# Mutations in a nanobody directed at the PpiC domain of PrsA 2

The target is the PpiC domain of the foldase protein PrsA 2 from Streptococcus pyogenes serotype M3.

Target sequence: TPTMTAEIMQFEKEEDAKAALEAVKAEGADFAAIAKEKTIAADKKTTYTFDSGETTLPAEVVRAASGLKEGNRSEIITALDPATSKRTYHIIKVTK

Starting nanobody, numbered sequentially along the chain: QVQLQESGGGLVAAGGSLRLSCAASGNISNRFIMGWYRQAPGKERELVASILNEDLIYYADSVKGRFTISRDNAKNTVYLAMASLKPEDTAVYYCAAVFPWLVANLDAPPEYYSYWGQGTQVTVSS

Structure prediction before any mutation:
């Protein structure tokens, strides 16, 4: 499958994801800048290059990205870690 | 799934050294945060050290300067070099893994970690 590049924000709390979604919907919003500011990933990584076989991102995120065209942004994606039952919340924008 | 296997534990005199290894198998990526936890009898499991890469490493205060965590991505193996061992280091040592997107910090509580090894006993005699 083709490789894609996306900006990804990750949140532990749904309310934080909702606030970030509103921020990126604003006219002129810079998705990448907001992602760097708001993501909670421990490595602060926001740019991901992957294909449909990617295993280091939630399957829900990989699937959603595969259904988006370049330049498109997702709604809030909820991922479940089956090992811990922990939920995380994501917003993505496909850039390539 | 990720499978983790610890090795290198044993009995050692105080002041001695040991090197623990954690071999990972399955669909592991160099993007995992790998951690070493320990649990002494009657105590809660505590984080000793964790690593994503050479720029993102955490050590508990109780082991700073004595323990070194390192990672060999080509071998999918994480190491914990333990020097100047003390009786209070006696514990079962566990290797654990979590994706960076699941945690905010390298010092995350153990309930955030997705994969765990079975543990290796380290006993430090006085």
């Amino acid at each position: 499958t083709p490789t894609m590049t996306a900006e990804i924000m990750q949140f532990e709390k749904e309310e934080d994801a909702k606030a970030a979604l509103e921020a990126v919907k604003a006219e002129g919003a810079d998705f990448a800048a907001i992602a760097k500011e708001k993501t909670i990933a421990a490595d602060k990584k926001t740019t991901y290059t992957f294909d449909s076989g990617e295993t280091t991102l939630p399957a829900e995120v990989v699937r959603a990205a595969s259904g988006l065209k370049e330049g498109n942004r997702s709604e809030i994606i909820t991922a479940l870690d089956p090992a811990t039952s922990k939920r995380t919340y994501h917003i993505i924008k496909v850039t390539k | 799934q990720v499978q983790l296997q610890e090795s290198g534990g044993g009995l050692v005199a105080a002041g001695g050294s040991l090197r623990l290894s954690c071999a990972a198998s399955g669909n592991i990526s160099n993007r995992f945060i790998m951690g070493w936890y320990r649990q002494a009898p009657g105590k809660e499991r505590e984080l000793v050290a964790s690593i994503l890469n050479e720029d993102l490493i955490y050590y508990a205060d109780s082991v700073k300067g004595r323990f070194t965590i390192s990672r060999d991505n080509a071998k999918n193996t994480v190491y914990l070099a333990m020097a100047s061992l003390k009786p209070e280091d006696t514990a079962v040592y566990y290797c654990a893994a979590v994706f960076p997107w699941l945690v905010a910090n390298l010092d995350a509580p153990p309930e955030y970690y997705s994969y765990w090894g079975q543990g290796t006993q380290v006993t430090v005699s006085s």

All structures and effects on binding described here are predictions drawn from modelled interfaces, and none has been measured.

(1) The mutations N27D, L52I, V103E and S114A together make the binder a poorer predicted partner for the target than its parent, the best design so far and here the starting nanobody. They span all three binding loops and add negative charge to CDR1 and CDR3. Neither design can be placed reliably on the target, so contacts cannot explain the decline.

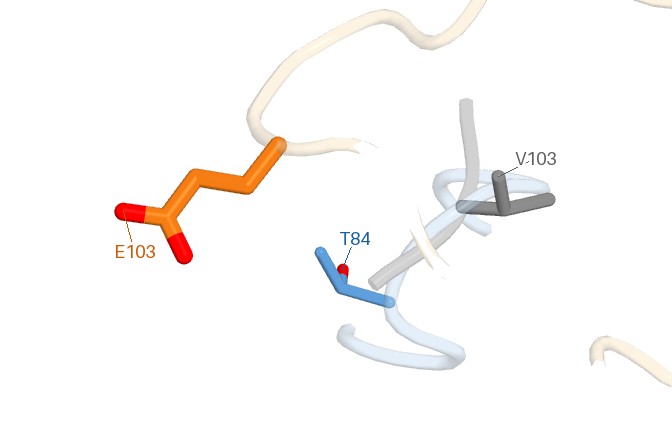
V103E near target Thr84, with the old binder laid onto the new pose, the old side chain in gray, the new one in orange and target residues in blue. Throughout, dashed lines are the polar contacts of just the one model drawn; the description keeps to bonds found in a majority of the models.

(2) Following S29Y in CDR1 and F99Q, N105M and E111Y in CDR3, the target is expected to be bound less well than by the parent. The set removes one aromatic ring, introduces two elsewhere and deletes a negative charge. The binding position remains uncertain, and no single mutation can be blamed.

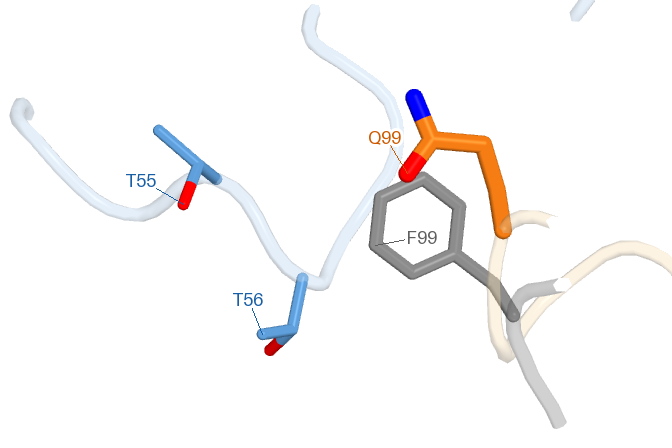
F99Q with target Thr55 and Thr56.

(3) In models of the complex, the W101S mutant binds less favorably than the parent. A large indole ring in CDR3 gives way to a small hydroxyl side chain. Loss of nonpolar surface is a plausible cause, although there are no dependable contacts to confirm it.

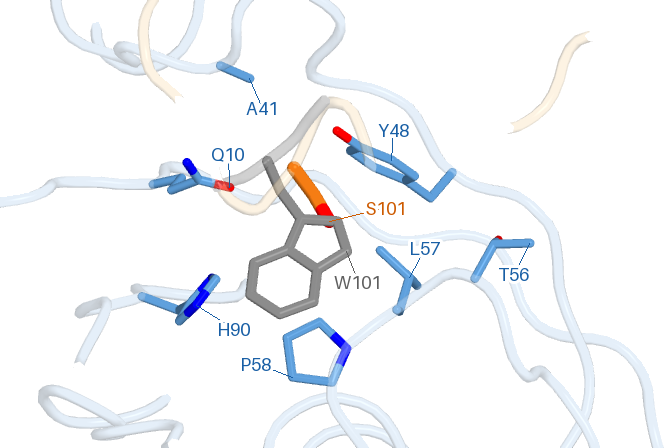
W101S with target residues including Gln10, Thr56, Leu57 and Pro58.

(4) Predicted affinity for the S114G mutant stays about the same. Removing this side chain near the end of CDR3 has little apparent cost in a binder whose placement is still unresolved. The parent keeps its serine.

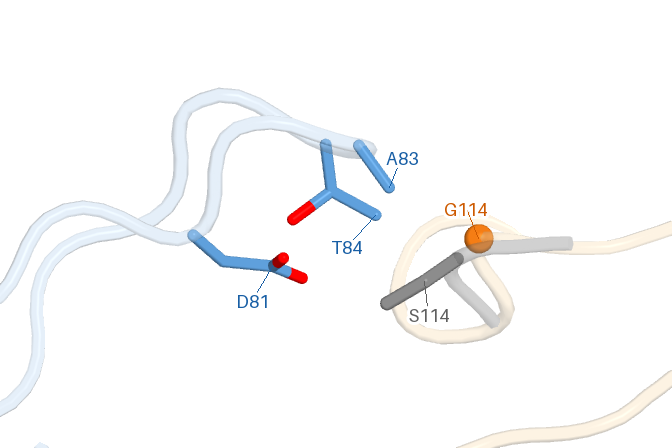
S114G with target Asp81, Ala83 and Thr84.

(5) The S29N mutation leaves the binder roughly on par with the parent in predicted binding. One small polar residue replaces another in CDR1, the orientation on the target is no clearer, and the mutation is not retained.

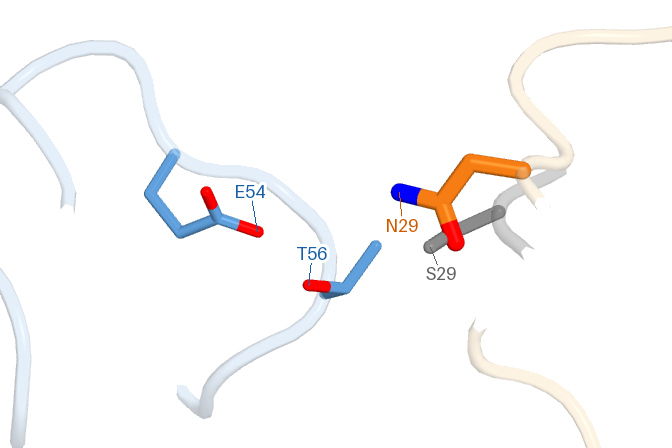
S29N with target Glu54 and Thr56.

(6) Following S114I, the target is predicted to be bound worse than by the parent. Isoleucine is branched, nonpolar and larger than serine. Since glycine is tolerated here, added bulk seems a likelier problem than the missing hydroxyl, though the models are too uncertain to show a clash.

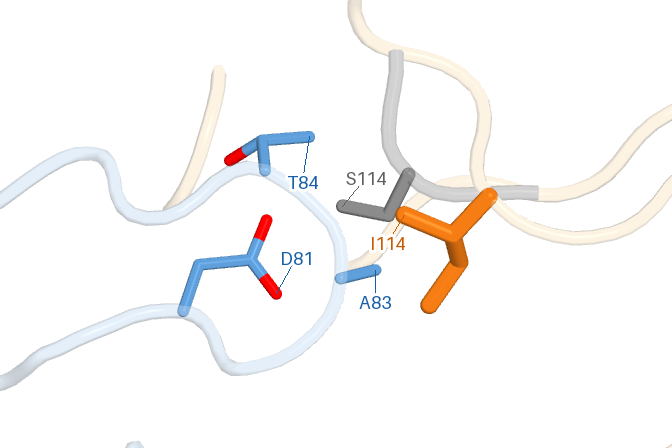
S114I with target Asp81, Ala83 and Thr84.

(7) In the modelled complex, the Y112K mutant binds less favorably than the parent. It exchanges an aromatic ring and its hydroxyl in CDR3 for a flexible, positively charged chain. Without a trustworthy placement, the loss of the ring cannot be separated from the gain of charge.

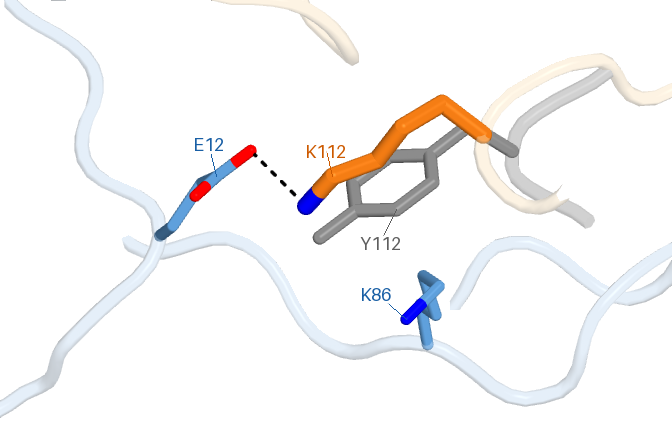
Y112K with target Glu12 and Lys86.

(8) Predicted affinity for the F99Y mutant rises sharply. The binder now adopts a well-defined position, with its Tyr99 in CDR3 resting against Asp81 on a target strand. Tyrosine keeps the ring of phenylalanine and adds a hydroxyl, which may suit the polar surroundings of an aspartate, although that contact alone hardly explains so large a gain. This mutant becomes the parent.

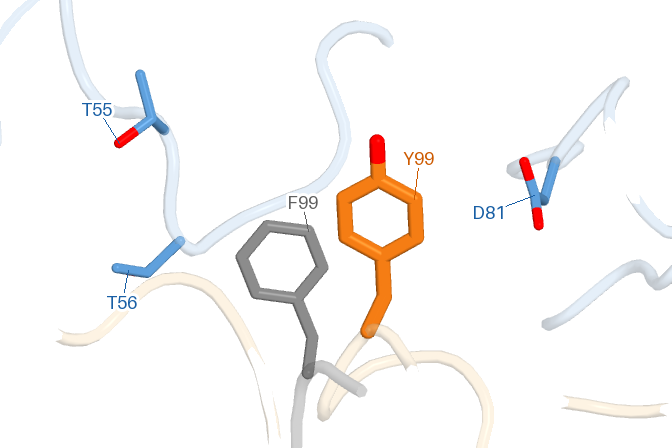
F99Y with target Thr55, Thr56 and Asp81.

(9) The E111D mutation makes the binder superior to the parent in predicted binding. In CDR3, the binder's Glu111 only grazes target Thr84 and Lys86, whereas Asp111 forms a salt bridge with Lys86. The charge is unchanged, so the benefit probably comes from geometry, with the shorter side chain holding its carboxylate where the lysine can meet it. E111D is carried forward alongside F99Y.

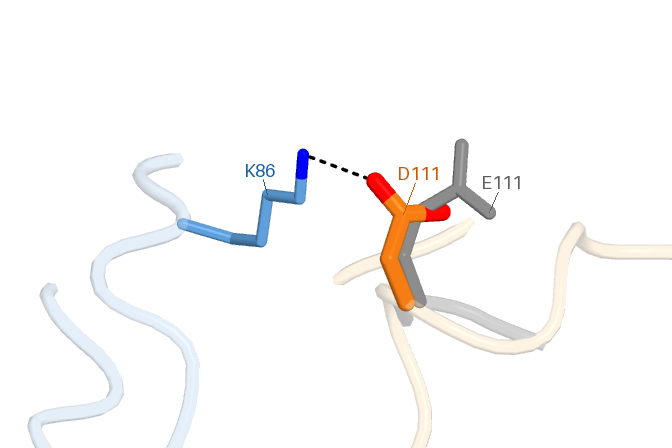
E111D with target Lys86.

(10) Following A104L, the target is expected to be bound far worse than by the parent. Both alanine and leucine at this CDR3 position lie against Ile40 in a target loop. Elsewhere, however, the binder loses backbone hydrogen bonds from its Trp101 to target Thr88 and from its Val103 to target Gln10. Leucine beside isoleucine is a reasonable chemical match, but the extra volume appears to push CDR3 away from these strand residues. Ala104 stays.

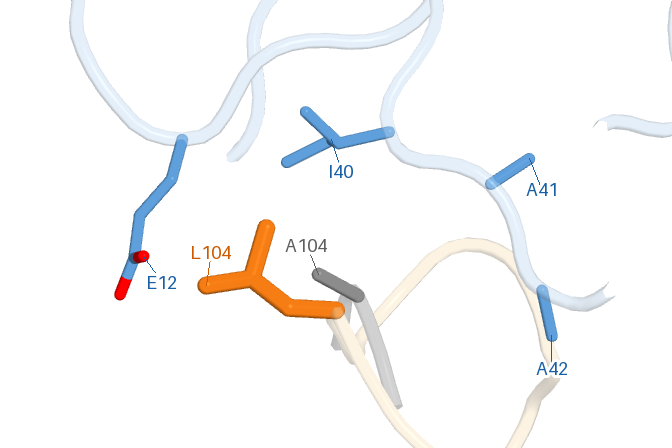
A104L with target Glu12, Ile40, Ala41 and Ala42.

(11) In the models, the W101T mutant binds much less favorably than the parent. The binder's Trp101 makes backbone hydrogen bonds to target Gln10 and Thr88 and nestles against target Leu57, Pro58, Ala79, Leu80 and Asp81. With threonine, the complex is no longer well defined. Threonine could in principle make the same backbone bonds, so the indole probably anchors the loop by covering this largely nonpolar patch. That reading also fits the earlier decline with serine.

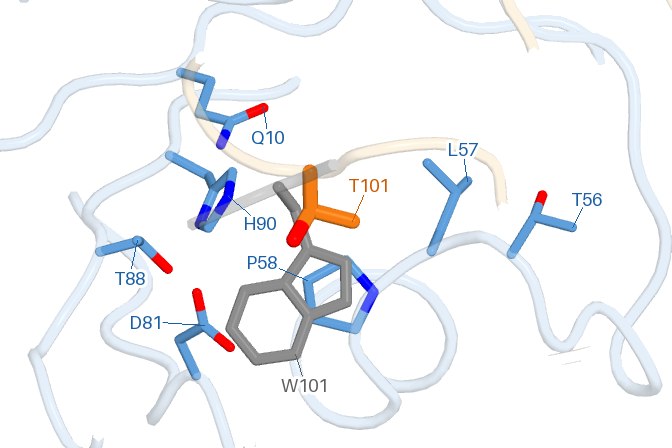
W101T with target residues including Gln10, Leu57, Pro58, Asp81 and Thr88.

(12) Predicted affinity for the mutant combining L52P, L56F, Y113W and S114T falls steeply. In the parent's CDR2, Leu56 leans on target Asp43, which Leu52 just reaches. In its CDR3, Tyr113 brushes target Thr84 and Ser114 forms a hydrogen bond with target Asp81. The mutant cannot be placed with confidence. Proline may distort CDR2, and the other three substitutions all add bulk at the interface, but their effects are not separable.

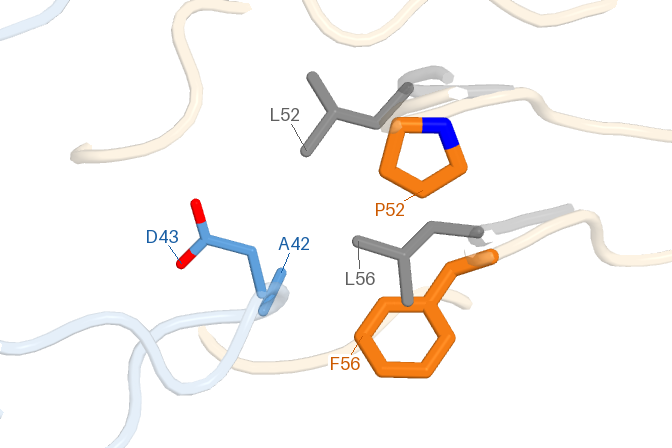
L56F and L52P with target Ala42 and Asp43, the mutant laid onto the parent's pose.

(13) The I33T mutation makes the binder markedly inferior to the parent in predicted binding. The binder's Ile33, in CDR1, has only a glancing contact with target Ala42, yet the smaller, more polar threonine leaves the whole binding position in doubt. So light a contact does not account for the result, and the parent is unchanged.

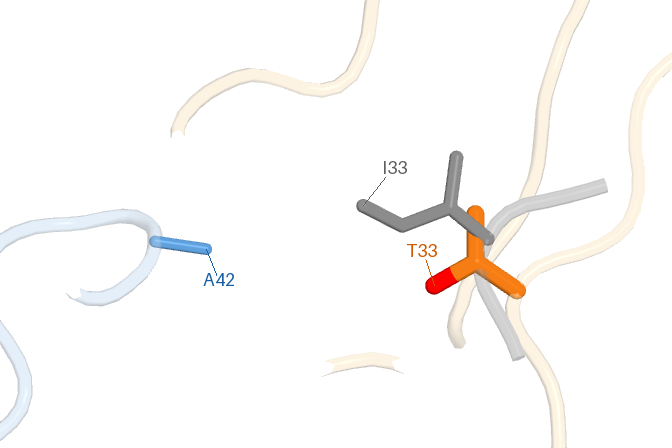
I33T with target Ala42.

(14) Following R31Y, the target is predicted to be bound much worse than by the parent. The binder's Arg31, also in CDR1, lies along Thr55 in a target loop, while the tyrosine mutant finds no reliable orientation. A long, flexible side chain may follow this surface better than a rigid ring, or the positive charge may matter, although the parent shows no salt bridge here.

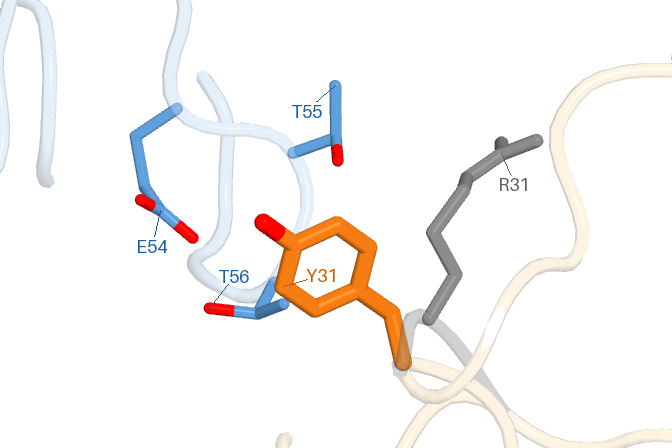
R31Y with target Glu54, Thr55 and Thr56, the mutant laid onto the parent's pose.

(15) In the modelled complex, the mutant carrying I33T, L102F, A104S and D107N binds more favorably than the parent. In CDR3, the binder's Leu102 rests on target Asp81 and Lys86, whereas Phe102 spreads over the strand residues Ala79, Leu80 and Asp81. The binder's Trp101 gives up target Ala79 and Leu80 and gains target Thr56, so the two rings appear to divide the surface between them. The binder's Ser104 remains against target Ile40, as alanine does, and is presumably small enough to avoid the crowding inferred for leucine.

The binder's Thr33 makes no lasting contact with the target, nor does position 107 as either aspartate or asparagine. Its Tyr99 also leaves target Asp81, so that contact is evidently dispensable in this setting. Phe102 is an attractive explanation for the gain, but no mutant isolates it. I33T, very damaging alone, is at least tolerated in this company, which shows how much an effect can depend on the surrounding sequence. All four mutations pass into the new parent.

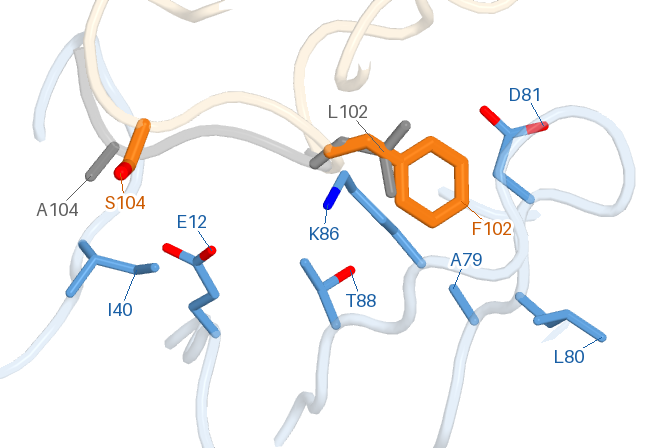
L102F and A104S with target residues including Ile40, Ala79, Leu80, Asp81 and Lys86.

(16) Predicted affinity for the S114F mutant drops sharply. The binder's Ser114 donates a hydrogen bond to target Asp81, which phenylalanine cannot do, and the mutant loses its defined position on the target. Given the neutral result for glycine and the decline with isoleucine, both in the starting nanobody, limited room may matter more than the bond itself. Serine is kept.

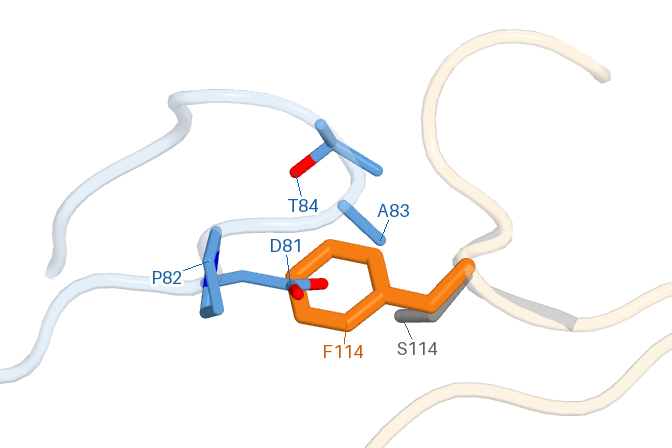
S114F with target Asp81, Pro82, Ala83 and Thr84, the mutant laid onto the parent's pose.

(17) The V98S mutation makes the binder far inferior to the parent in predicted binding. The binder's Val98, near the start of CDR3, is only marginally in contact with target Asp81, and serine has no persistent partner. Meanwhile, the binder's Arg31 leaves target Thr55 for a salt bridge with target Asp43, a hydrogen bond to Tyr48 and contact with Lys45. This shift suggests that valine helps to hold the loops in place. The new polar contacts do not compensate, and the mutation is discarded.

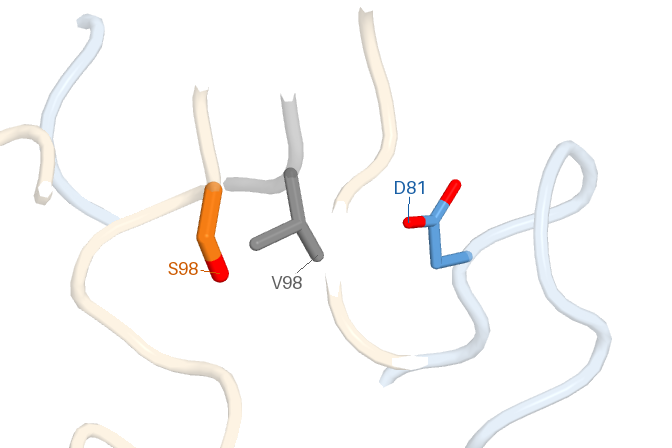
V98S with target Asp81.

(18) Following L52M, the target is expected to be bound about as well as by the parent. In CDR2, the binder's Leu52 skims target Ala42 and Asp43, while Met52 settles against Asp43 and the binder's Leu56 gains contact with Ala42. The two nonpolar side chains are similar in size and seem interchangeable here, despite the closer contact. The parent retains leucine.

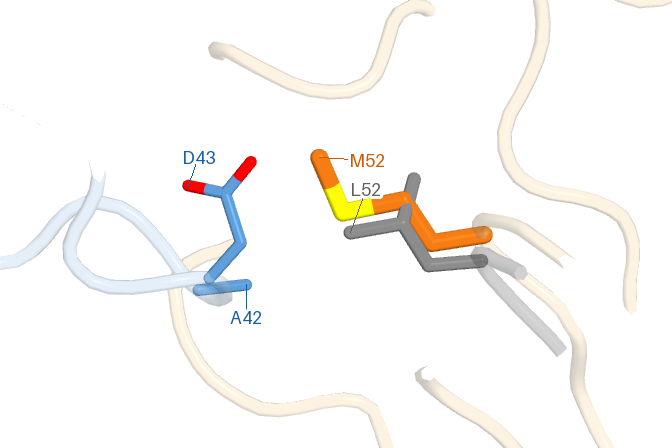
L52M with target Ala42 and Asp43.

(19) In the models, the mutant with L52F, S104R, Y112F and Y113E binds far less favorably than the parent. The parent's Leu52 lightly contacts target Ala42 and Asp43, its Ser104 sits against target Ile40, and its Tyr113 grazes target Thr84. Its Tyr112 lies against target Lys86 and forms a hydrogen bond with target Glu12. The mutant's placement is unreliable. Arginine may overfill position 104, and Phe112 lacks the hydroxyl for bonding to a glutamate, but the added ring at 52 or the charge at 113 could also contribute.

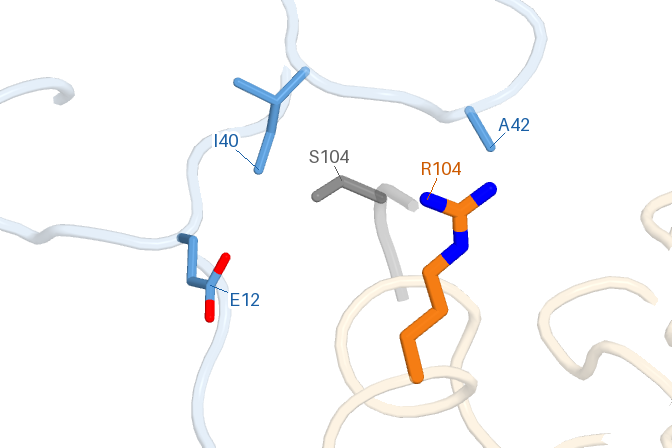
S104R with target Glu12, Ile40 and Ala42, the mutant laid onto the parent's pose.

The best design overall is mutant 15, which differs from the starting nanobody by I33T, F99Y, L102F, A104S, D107N and E111D. Its modelled interface is well defined, and its predicted binding is far better than that of the start.

Final sequence: QVQLQESGGGLVAAGGSLRLSCAASGNISNRFTMGWYRQAPGKERELVASILNEDLIYYADSVKGRFTISRDNAKNTVYLAMASLKPEDTAVYYCAAVYPWFVSNLNAPPDYYSYWGQGTQVTVSS

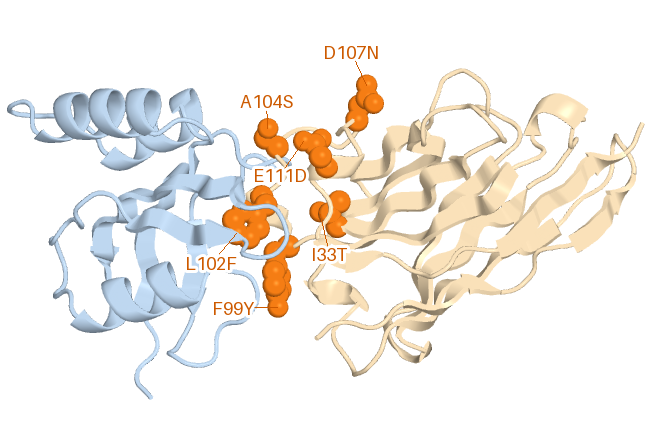
The final complex, with the target in pale blue, the binder in pale orange and the side chains that differ from the start as orange spheres.

The predictions favor a binder that engages this target mainly through CDR3. At its center is tryptophan at 101, covering target Thr56, Leu57 and Pro58 while its backbone bonds to target Gln10 and Thr88. Phenylalanine at 102 lies over target Ala79, Leu80 and Asp81, although its benefit is seen only in combination. Around this core, the models favor aspartate at 111 for target Lys86, tyrosine at 112 for target Glu12 and Lys86, and small residues at 104, beside target Ile40, and at 114, where serine bonds to target Asp81. Tyrosine at 99 and valine at 98 also appear important, despite little direct contact in the final complex.

The other loops play a supporting part, with the binder's Arg31 on target Thr55, its Leu56 on target Asp43, and either leucine or methionine at 52. The predictions argue against small replacements for the binder's Trp101, bulky side chains at 104 or 114, serine at 98, lysine at 112 and tyrosine at 31. They support threonine at 33 only together with the mutations that accompany it in the final design.